The target is an ATP-binding protein from Streptomycetaceae, or possibly one domain of it: MSDPRCRCTCPGATVWVTGRPLADRLAAAYALAERLFAQARRVAVLDRYDDLCADAARLGVVAEVLARNGVVVIVPCAAEGLDAVRSRHEASGTRYVEVSVTGRKSPEESASAALGRLVTHD

The starting design is a 74-residue minibinder: PSSLRRELEAIAEELRADDSPLARLALRILRFALRILARTGNRESIREIISVLQFLLRAVRRERRRRRRRRRRR

The two are predicted to dock like this:
């Protein structure tokens, strides 16, 4: 028997990437996505959002539905109203983490912080 | 007949006619929604996503109108 354990059964999560500036949020999101792709995870990056056209609650609905269906969803957004996003994920038991890029030295540092938060226990 | 699948496909048709970054984001979300609907049939989750897609489609339409106004300079 050579079943190496199906890696695609890992649960999804939402990673909300906050902080300033936008370019750093995007770079951190893409760095994280690349590392998750390397781990054979399904990943969706919800980028290229006009802050006026999207609010955190709407993005949170999409993110939570995708995450509870096994996708790691990365949201590079400094939108207000994260309480609604947090409450929705808590209510459904869906993993949710926030990572700020403010004050970090590199996108790789932000991605490492996010991965650390996604790891529950070893 | 599956009205949710038809609604998603109707939104997709209009989004594919637009090449904006926002339309491309909406199509990515829509493709995930179609996979979830096919795999699980979770209609309530899909209705929630459709609501967001309709909001995004309105934003795509607004941006398209702005582009057409700029092109009217002759």
């Amino acid at each position: 028997m050579s079943d190496p354990r199906c890696r695609c059964t890992c649960p999804g999560a939402t990673v909300w990437v906050t902080g300033r500036p936008l370019a750093d949020r995007l770079a951190a999101a893409y760095a994280l996505a690349e590392r998750l792709f390397a781990q054979a995870r399904r990943v969706a990056v919800l980028d290229r959002y006009d802050d006026l056209c999207a609010d955190a609650a709407r993005l949170g609905v999409v993110a939570e539905v995708l995450a509870r269906n096994g996708v790691v969803v990365i949201v590079p957004c400094a939108a207000e109203g994260l309480d609604a996003v947090r409450s929705r994920h808590e209510a459904s038991g869906t993993r949710y983490v926030e990572v700020s890029v403010t004050g970090r030295k590199s996108p790789e540092e932000s991605a490492s912080a996010a991965l650390g938060r996604l790891v529950t226990h070893d | 007949p599956s009205s949710l699948r038809r609604e998603l496909e109707a939104i997709a048709e209009e989004l594919r006619a637009d090449d904006s970054p926002l339309a491309r984001l909406a199509l990515r979300i829509l493709r995930f929604a179609l996979r979830i609907l096919a795999r699980t049939g979770n209609r309530e989750s899909i209705r929630e996503i459709i609501s967001v897609l309709q909001f995004l489609l309105r934003a795509v339409r607004r941006e398209r109108r702005r582009r057409r106004r700029r092109r009217r300079r002759r």

The binder's second and third helices lie against a target surface that includes the hydrophobic side chains of Leu46, Val62, Val65, Leu66 and Val71, bordered by Arg42, Arg58, Arg68, Asn69 and Arg88. All structures and binding outcomes are computed from models, not measured. Each design makes substitutions in the best binder so far, called the parent.

The first design is L25A+F32E, both in helix 2. Binder Leu25 rests on target Leu46, and Phe32 on target Ala44, Leu66 and Val71. Once these substitutions are made, the predicted interaction is about as strong as before, and the parent stays. Ala25 contacts target Tyr49 and forms a backbone hydrogen bond with it, while Glu32 keeps target Leu66 and forms a salt bridge with target Arg42. The new polar contacts may offset the lost hydrophobic packing.

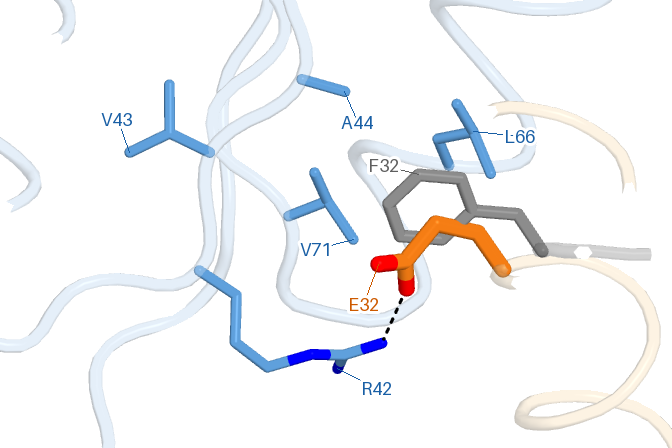
F32E near target Arg42, Ala44, Leu66 and Val71, with the old side chain gray, the new one orange and target residues blue. Throughout, dashed lines are the polar contacts of just the one model drawn; the text goes by what most predictions agree on, which may be fewer bonds.

Q54R replaces a helix 3 glutamine that has no stable contact with the target. It raises predicted affinity and becomes the parent. Arg54 makes no stable contact either, so the interface does not explain the gain.

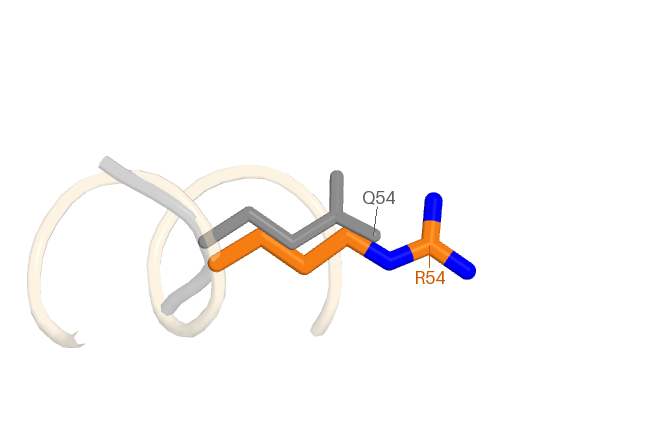
Q54R, with no target residue close enough to be drawn.

In R28T+I49L+A59D, the parent's Arg28 in helix 2 only grazes target Val45 and Asp47. In helix 3, Ile49 lies against target Val65 and Ala59 has no persistent partner. Relative to the parent, this design is predicted to bind far better, and all three substitutions are carried forward. The pose shifts, and Leu49 reaches both Val62 and Val65 of the target, while Thr28 and Asp59 make no lasting contact. Binder Ser45 trades its packing on target Val65 for a hydrogen bond to target Asn69, and binder Glu48 gains target Val65 and a salt bridge to target Arg68. Binder Ile29 leaves target Leu46, and binder Arg35 is no longer close to target Arg42. Better seating of helix 3 may underlie the gain, but no single substitution can be credited.

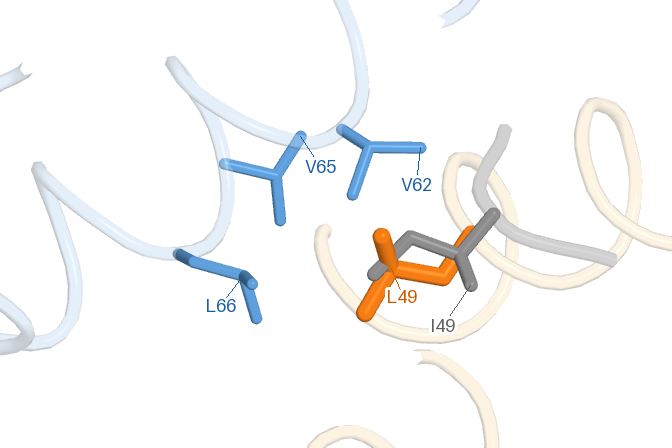
I49L beside target Val62, Val65 and Leu66.

N42E alters the binder loop between helices 2 and 3, where Asn42 hydrogen-bonds to target Asn69. With this substitution, the modelled interaction weakens. Glu42 forms a salt bridge with target Arg68 instead, which apparently does not make up for the lost amide hydrogen bond.

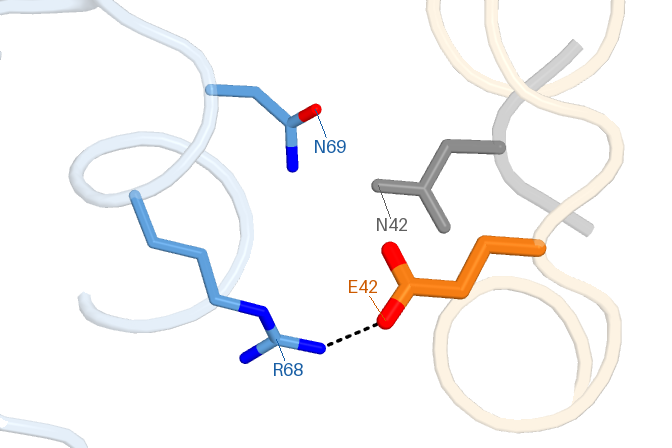
N42E beside target Arg68 and Asn69.

L22E changes a helix 2 leucine that just brushes target Leu52. Predicted affinity falls sharply. Glu22 lies against target Leu52, and binder Leu25 loses target Leu46. A carboxylate is a poor partner for leucine and may unsettle the neighboring hydrophobic packing.

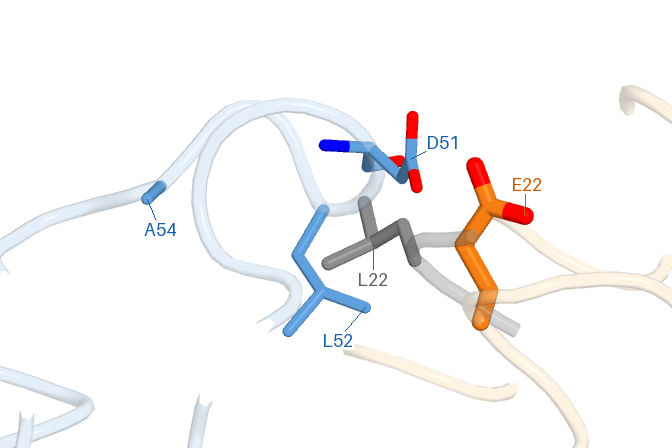
L22E near target Asp51, Leu52 and Ala54.

F32L+R58P+E63R replaces binder Phe32, which now spans target Val43, Ala44, Leu66 and Val71, and two helix 3 residues without stable target contacts. Compared with the parent, it is expected to bind far worse. The model yields no reliable binding arrangement. Loss of the aromatic ring and a helix-breaking proline are both plausible causes, which this design cannot separate.

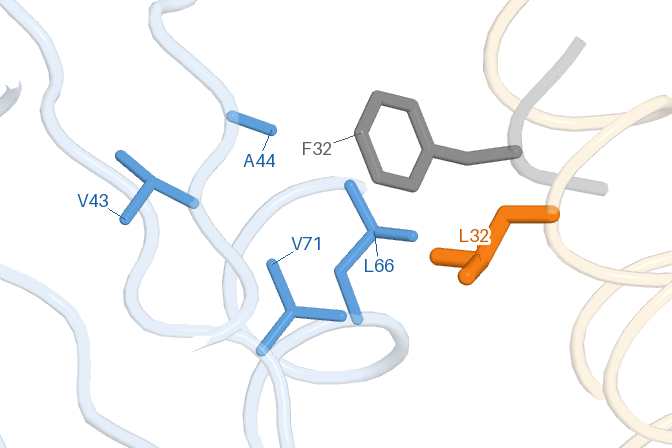
F32L with target Val43, Ala44, Leu66 and Val71.

L56V shortens a helix 3 leucine that has no persistent target contact in the parent. Once it is made, the predicted interaction is much weaker. Val56 also lacks a partner, but binder Leu25 loses target Leu46. The effect is probably indirect: β-branched valine suits helices less well and may alter how the binder's helices pack together.

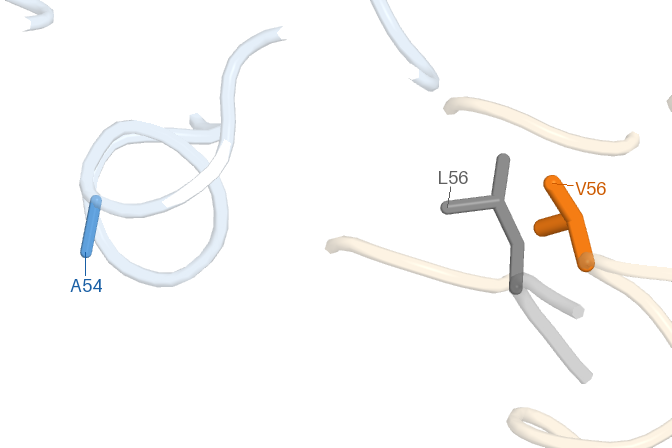
L56V near target Ala54.

V52T changes a helix 3 valine that sits against target Arg58 and Val62. The substitution lowers predicted affinity. Thr52 keeps both contacts and has nearly the same shape, so the likely cost is a hydroxyl group placed against nonpolar surface.

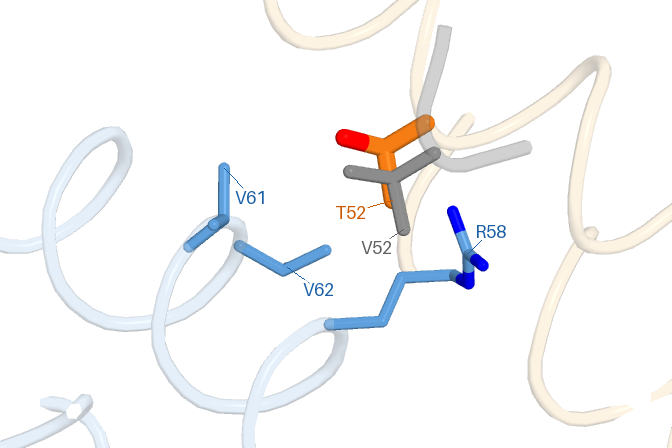
V52T among target Arg58, Val61 and Val62.

L25R+I36T alters two helix 2 residues: Leu25, which contacts target Leu46 and Arg48, and Ile36, which contacts target Asn69. Relative to the parent, the pair is predicted to bind far worse. The binder no longer adopts a dependable pose. Arginine could be repelled by target Arg48, and threonine offers less packing surface than isoleucine, so either may contribute.

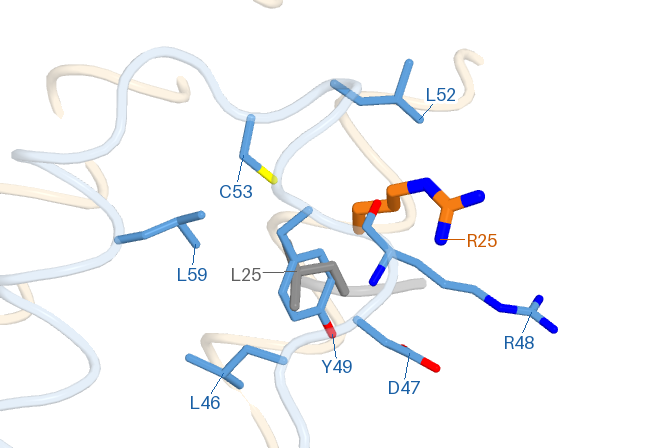
L25R near target Leu46, Asp47, Arg48 and Tyr49.

L25Q+F55M+R67Q replaces the same leucine and two residues in helix 3, where Phe55 lies against target Arg58 and Arg67 has no stable partner. With these substitutions, the computed interaction is greatly weakened. Gln25 touches target Leu46 and Leu52, Met55 keeps target Arg58, and Gln67 remains free of the target. Binder Leu56 gains target Leu52, while binder Arg35 approaches the like-charged target Arg42. That repulsion, a polar amide between leucines and the loss of the ring at 55 could each play a part.

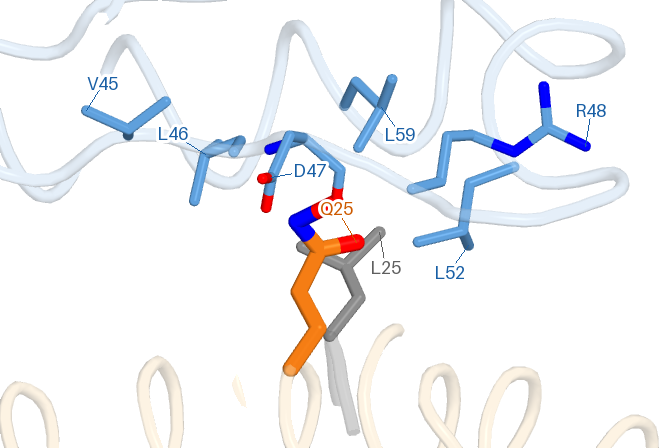
L25Q near target Leu46, Arg48 and Leu52.

R39I+R67P replaces binder arginines in helices 2 and 3, neither in steady contact with the target. The combination lowers predicted affinity substantially. Neither new residue gains a partner, and binder Arg35 again moves near target Arg42. Proline may distort helix 3, but the contacts give little basis for assigning the loss.

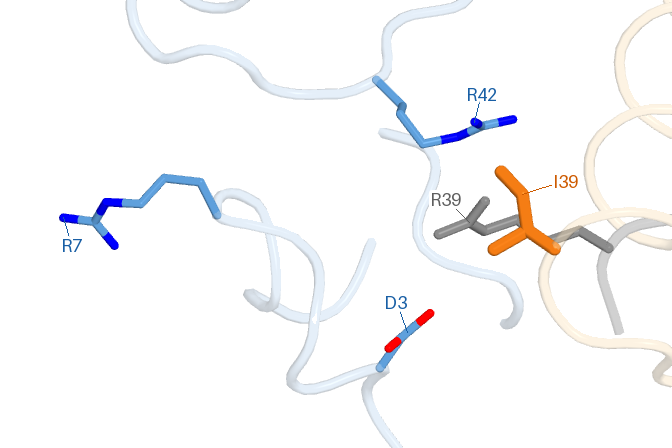
R39I near target Asp3, Arg7 and Arg42.

F32L alone tests the binder ring that covers target Val43, Ala44, Leu66 and Val71. Against the parent, it is expected to bind far worse. Leu32 retains only target Leu66, although binder Leu25 picks up target Tyr49. Leucine seems too small to cover the patch, and it cannot form the compensating salt bridge that glutamate made in the earlier background. This substitution may be enough to account for the result of F32L+R58P+E63R.

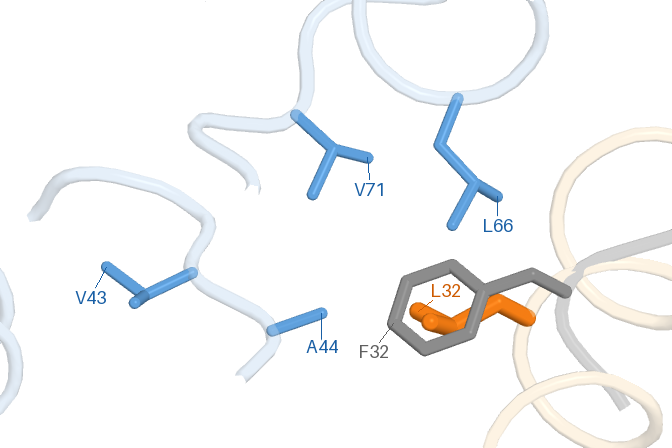
F32L beside target Val43, Ala44, Leu66 and Val71.

In T40A+E48A+E63R, the parent's Thr40 in helix 2 grazes target Asn69. In helix 3, Glu48 rests on target Val65 and forms salt bridges with target Arg68 and Arg88, while Glu63 has no stable partner. Once the three are replaced, the predicted interaction is much weaker. Ala40 makes no lasting contact, Ala48 only skims target Val61, and binder Ser45 loses its hydrogen bond to target Asn69. Arg63 pairs with target Asp51, but this probably cannot replace the polar network around binder Glu48, whose contribution is not isolated here.

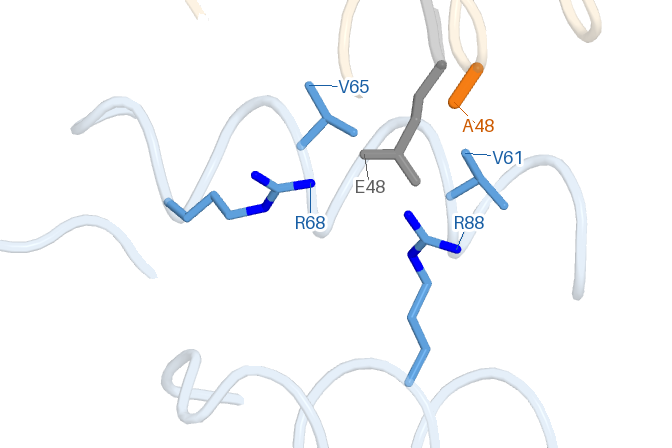
E48A among target Val61, Val65, Arg68 and Arg88.

L25F+S45T+E63D changes binder Leu25, which lies on target Leu46 and Arg48, Ser45 in helix 3, which hydrogen-bonds to target Asn69, and the noncontacting Glu63. Predicted affinity drops steeply. No trustworthy pose emerges. The larger ring at 25 or the added methyl group at 45 could crowd the interface, though neither is tested alone.

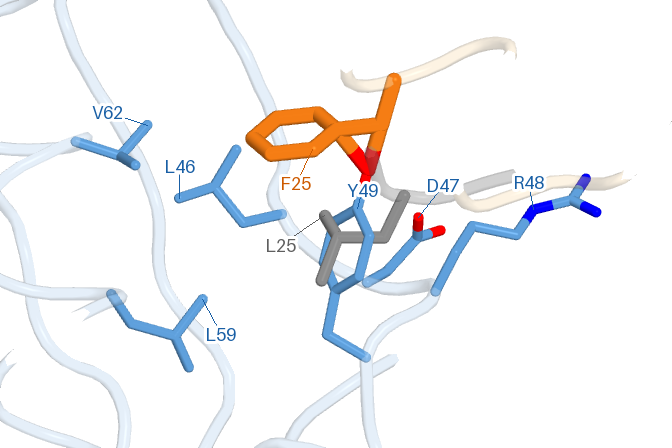
L25F near target Leu46, Arg48, Tyr49 and Val62.

R35D+L56M replaces Arg35 in helix 2 and Leu56 in helix 3, neither of which has a stable target contact in the parent. This design is predicted to bind better and becomes the new parent. Asp35 forms a salt bridge with target Arg42, turning a potential repulsion into an attraction. Met56 makes no lasting contact and, unlike valine, is well suited to a helix. The charge reversal is the more evident explanation, but the two effects are not separated.

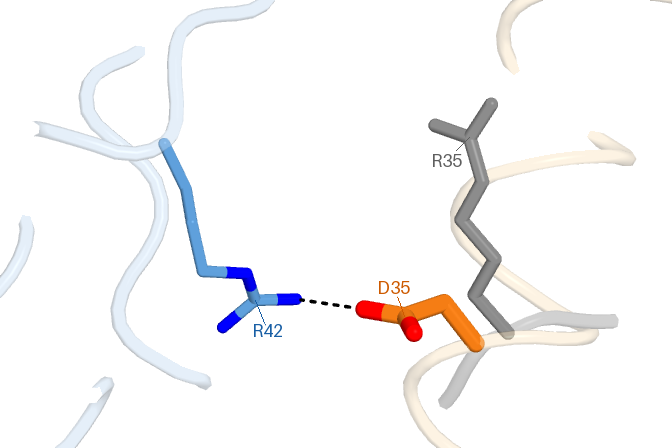
R35D beside target Arg42.

I36D+N42H replaces two binder residues that meet target Asn69, Ile36 by packing and Asn42 by a hydrogen bond. With both substitutions, the modelled interaction is greatly weakened. Asp36 pairs with target Arg42, His42 has no stable partner, and the pose shifts. Binder Ile29 moves from target Val62 to Leu66, while binder Phe32 leaves target Ala44 and Leu66 for packing and a backbone hydrogen bond with target Arg42. The new salt bridge appears to come at the expense of both the Asn69 contacts and the hydrophobic fit.

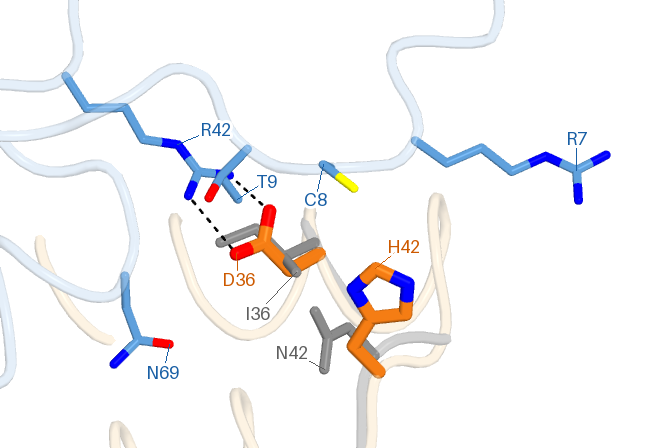
I36D+N42H, with the old binder laid onto the new pose, near target Arg7, Cys8, Arg42 and Asn69.

S3R+D18Y+R58V changes binder residues in helix 1, the following loop and helix 3, none with a persistent target contact. It leaves predicted affinity about the same, and the parent is kept. The new side chains also stay clear of the target. Binder Asp59 gains a salt bridge with target Arg58, with no evident net benefit.

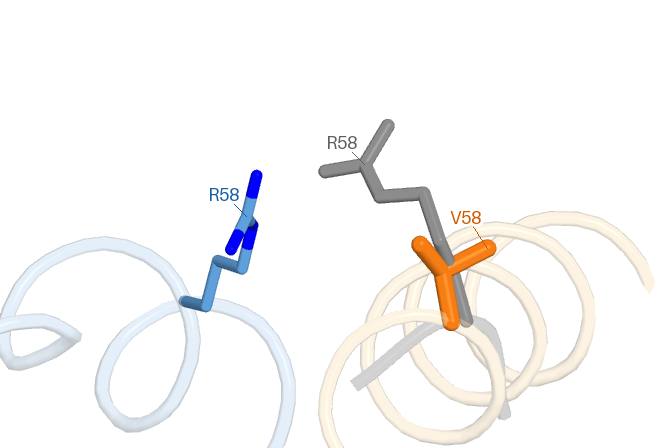
Binder substitution R58V near the target's own Arg58.

The best design overall is R28T+R35D+I49L+Q54R+L56M+A59D, which has a confidently modelled interface and is predicted to bind far better than the start: PSSLRRELEAIAEELRADDSPLARLALTILRFALDILARTGNRESIRELISVLRFMLRDVRRERRRRRRRRRRR

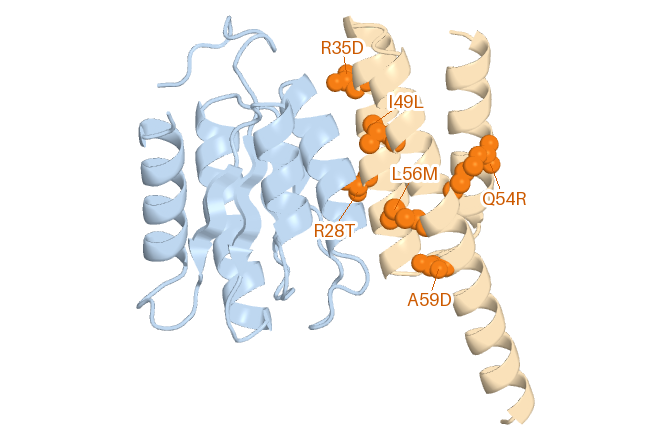
The whole final complex, with the target pale blue, the binder pale orange and side chains that differ from the start as orange spheres.

The predictions favor a hydrophobic center on the binder. Phe32 covers target Val43, Ala44, Leu66 and Val71, Leu49 meets target Val62, Val65 and Leu66, and Ile29 and Val52 add packing on target Val62. Single substitutions support a broad ring over leucine at 32 and a nonpolar side chain at 52. Binder Leu25 on target Leu46 and Arg48, and Phe55 on target Arg58, extend this surface, though their replacements are tested only in combinations.

Around that center, the models favor binder acids facing the target's arginines: Asp35 for Arg42, and Glu48 for Arg68 and Arg88. Target Asn69 is served by binder Ile36 and by hydrogen bonds from the neutral Asn42 and Ser45. The predictions argue against trading these contacts for additional salt bridges, placing glutamate at binder position 22 or valine at 56, and, less directly, introducing proline into helix 3.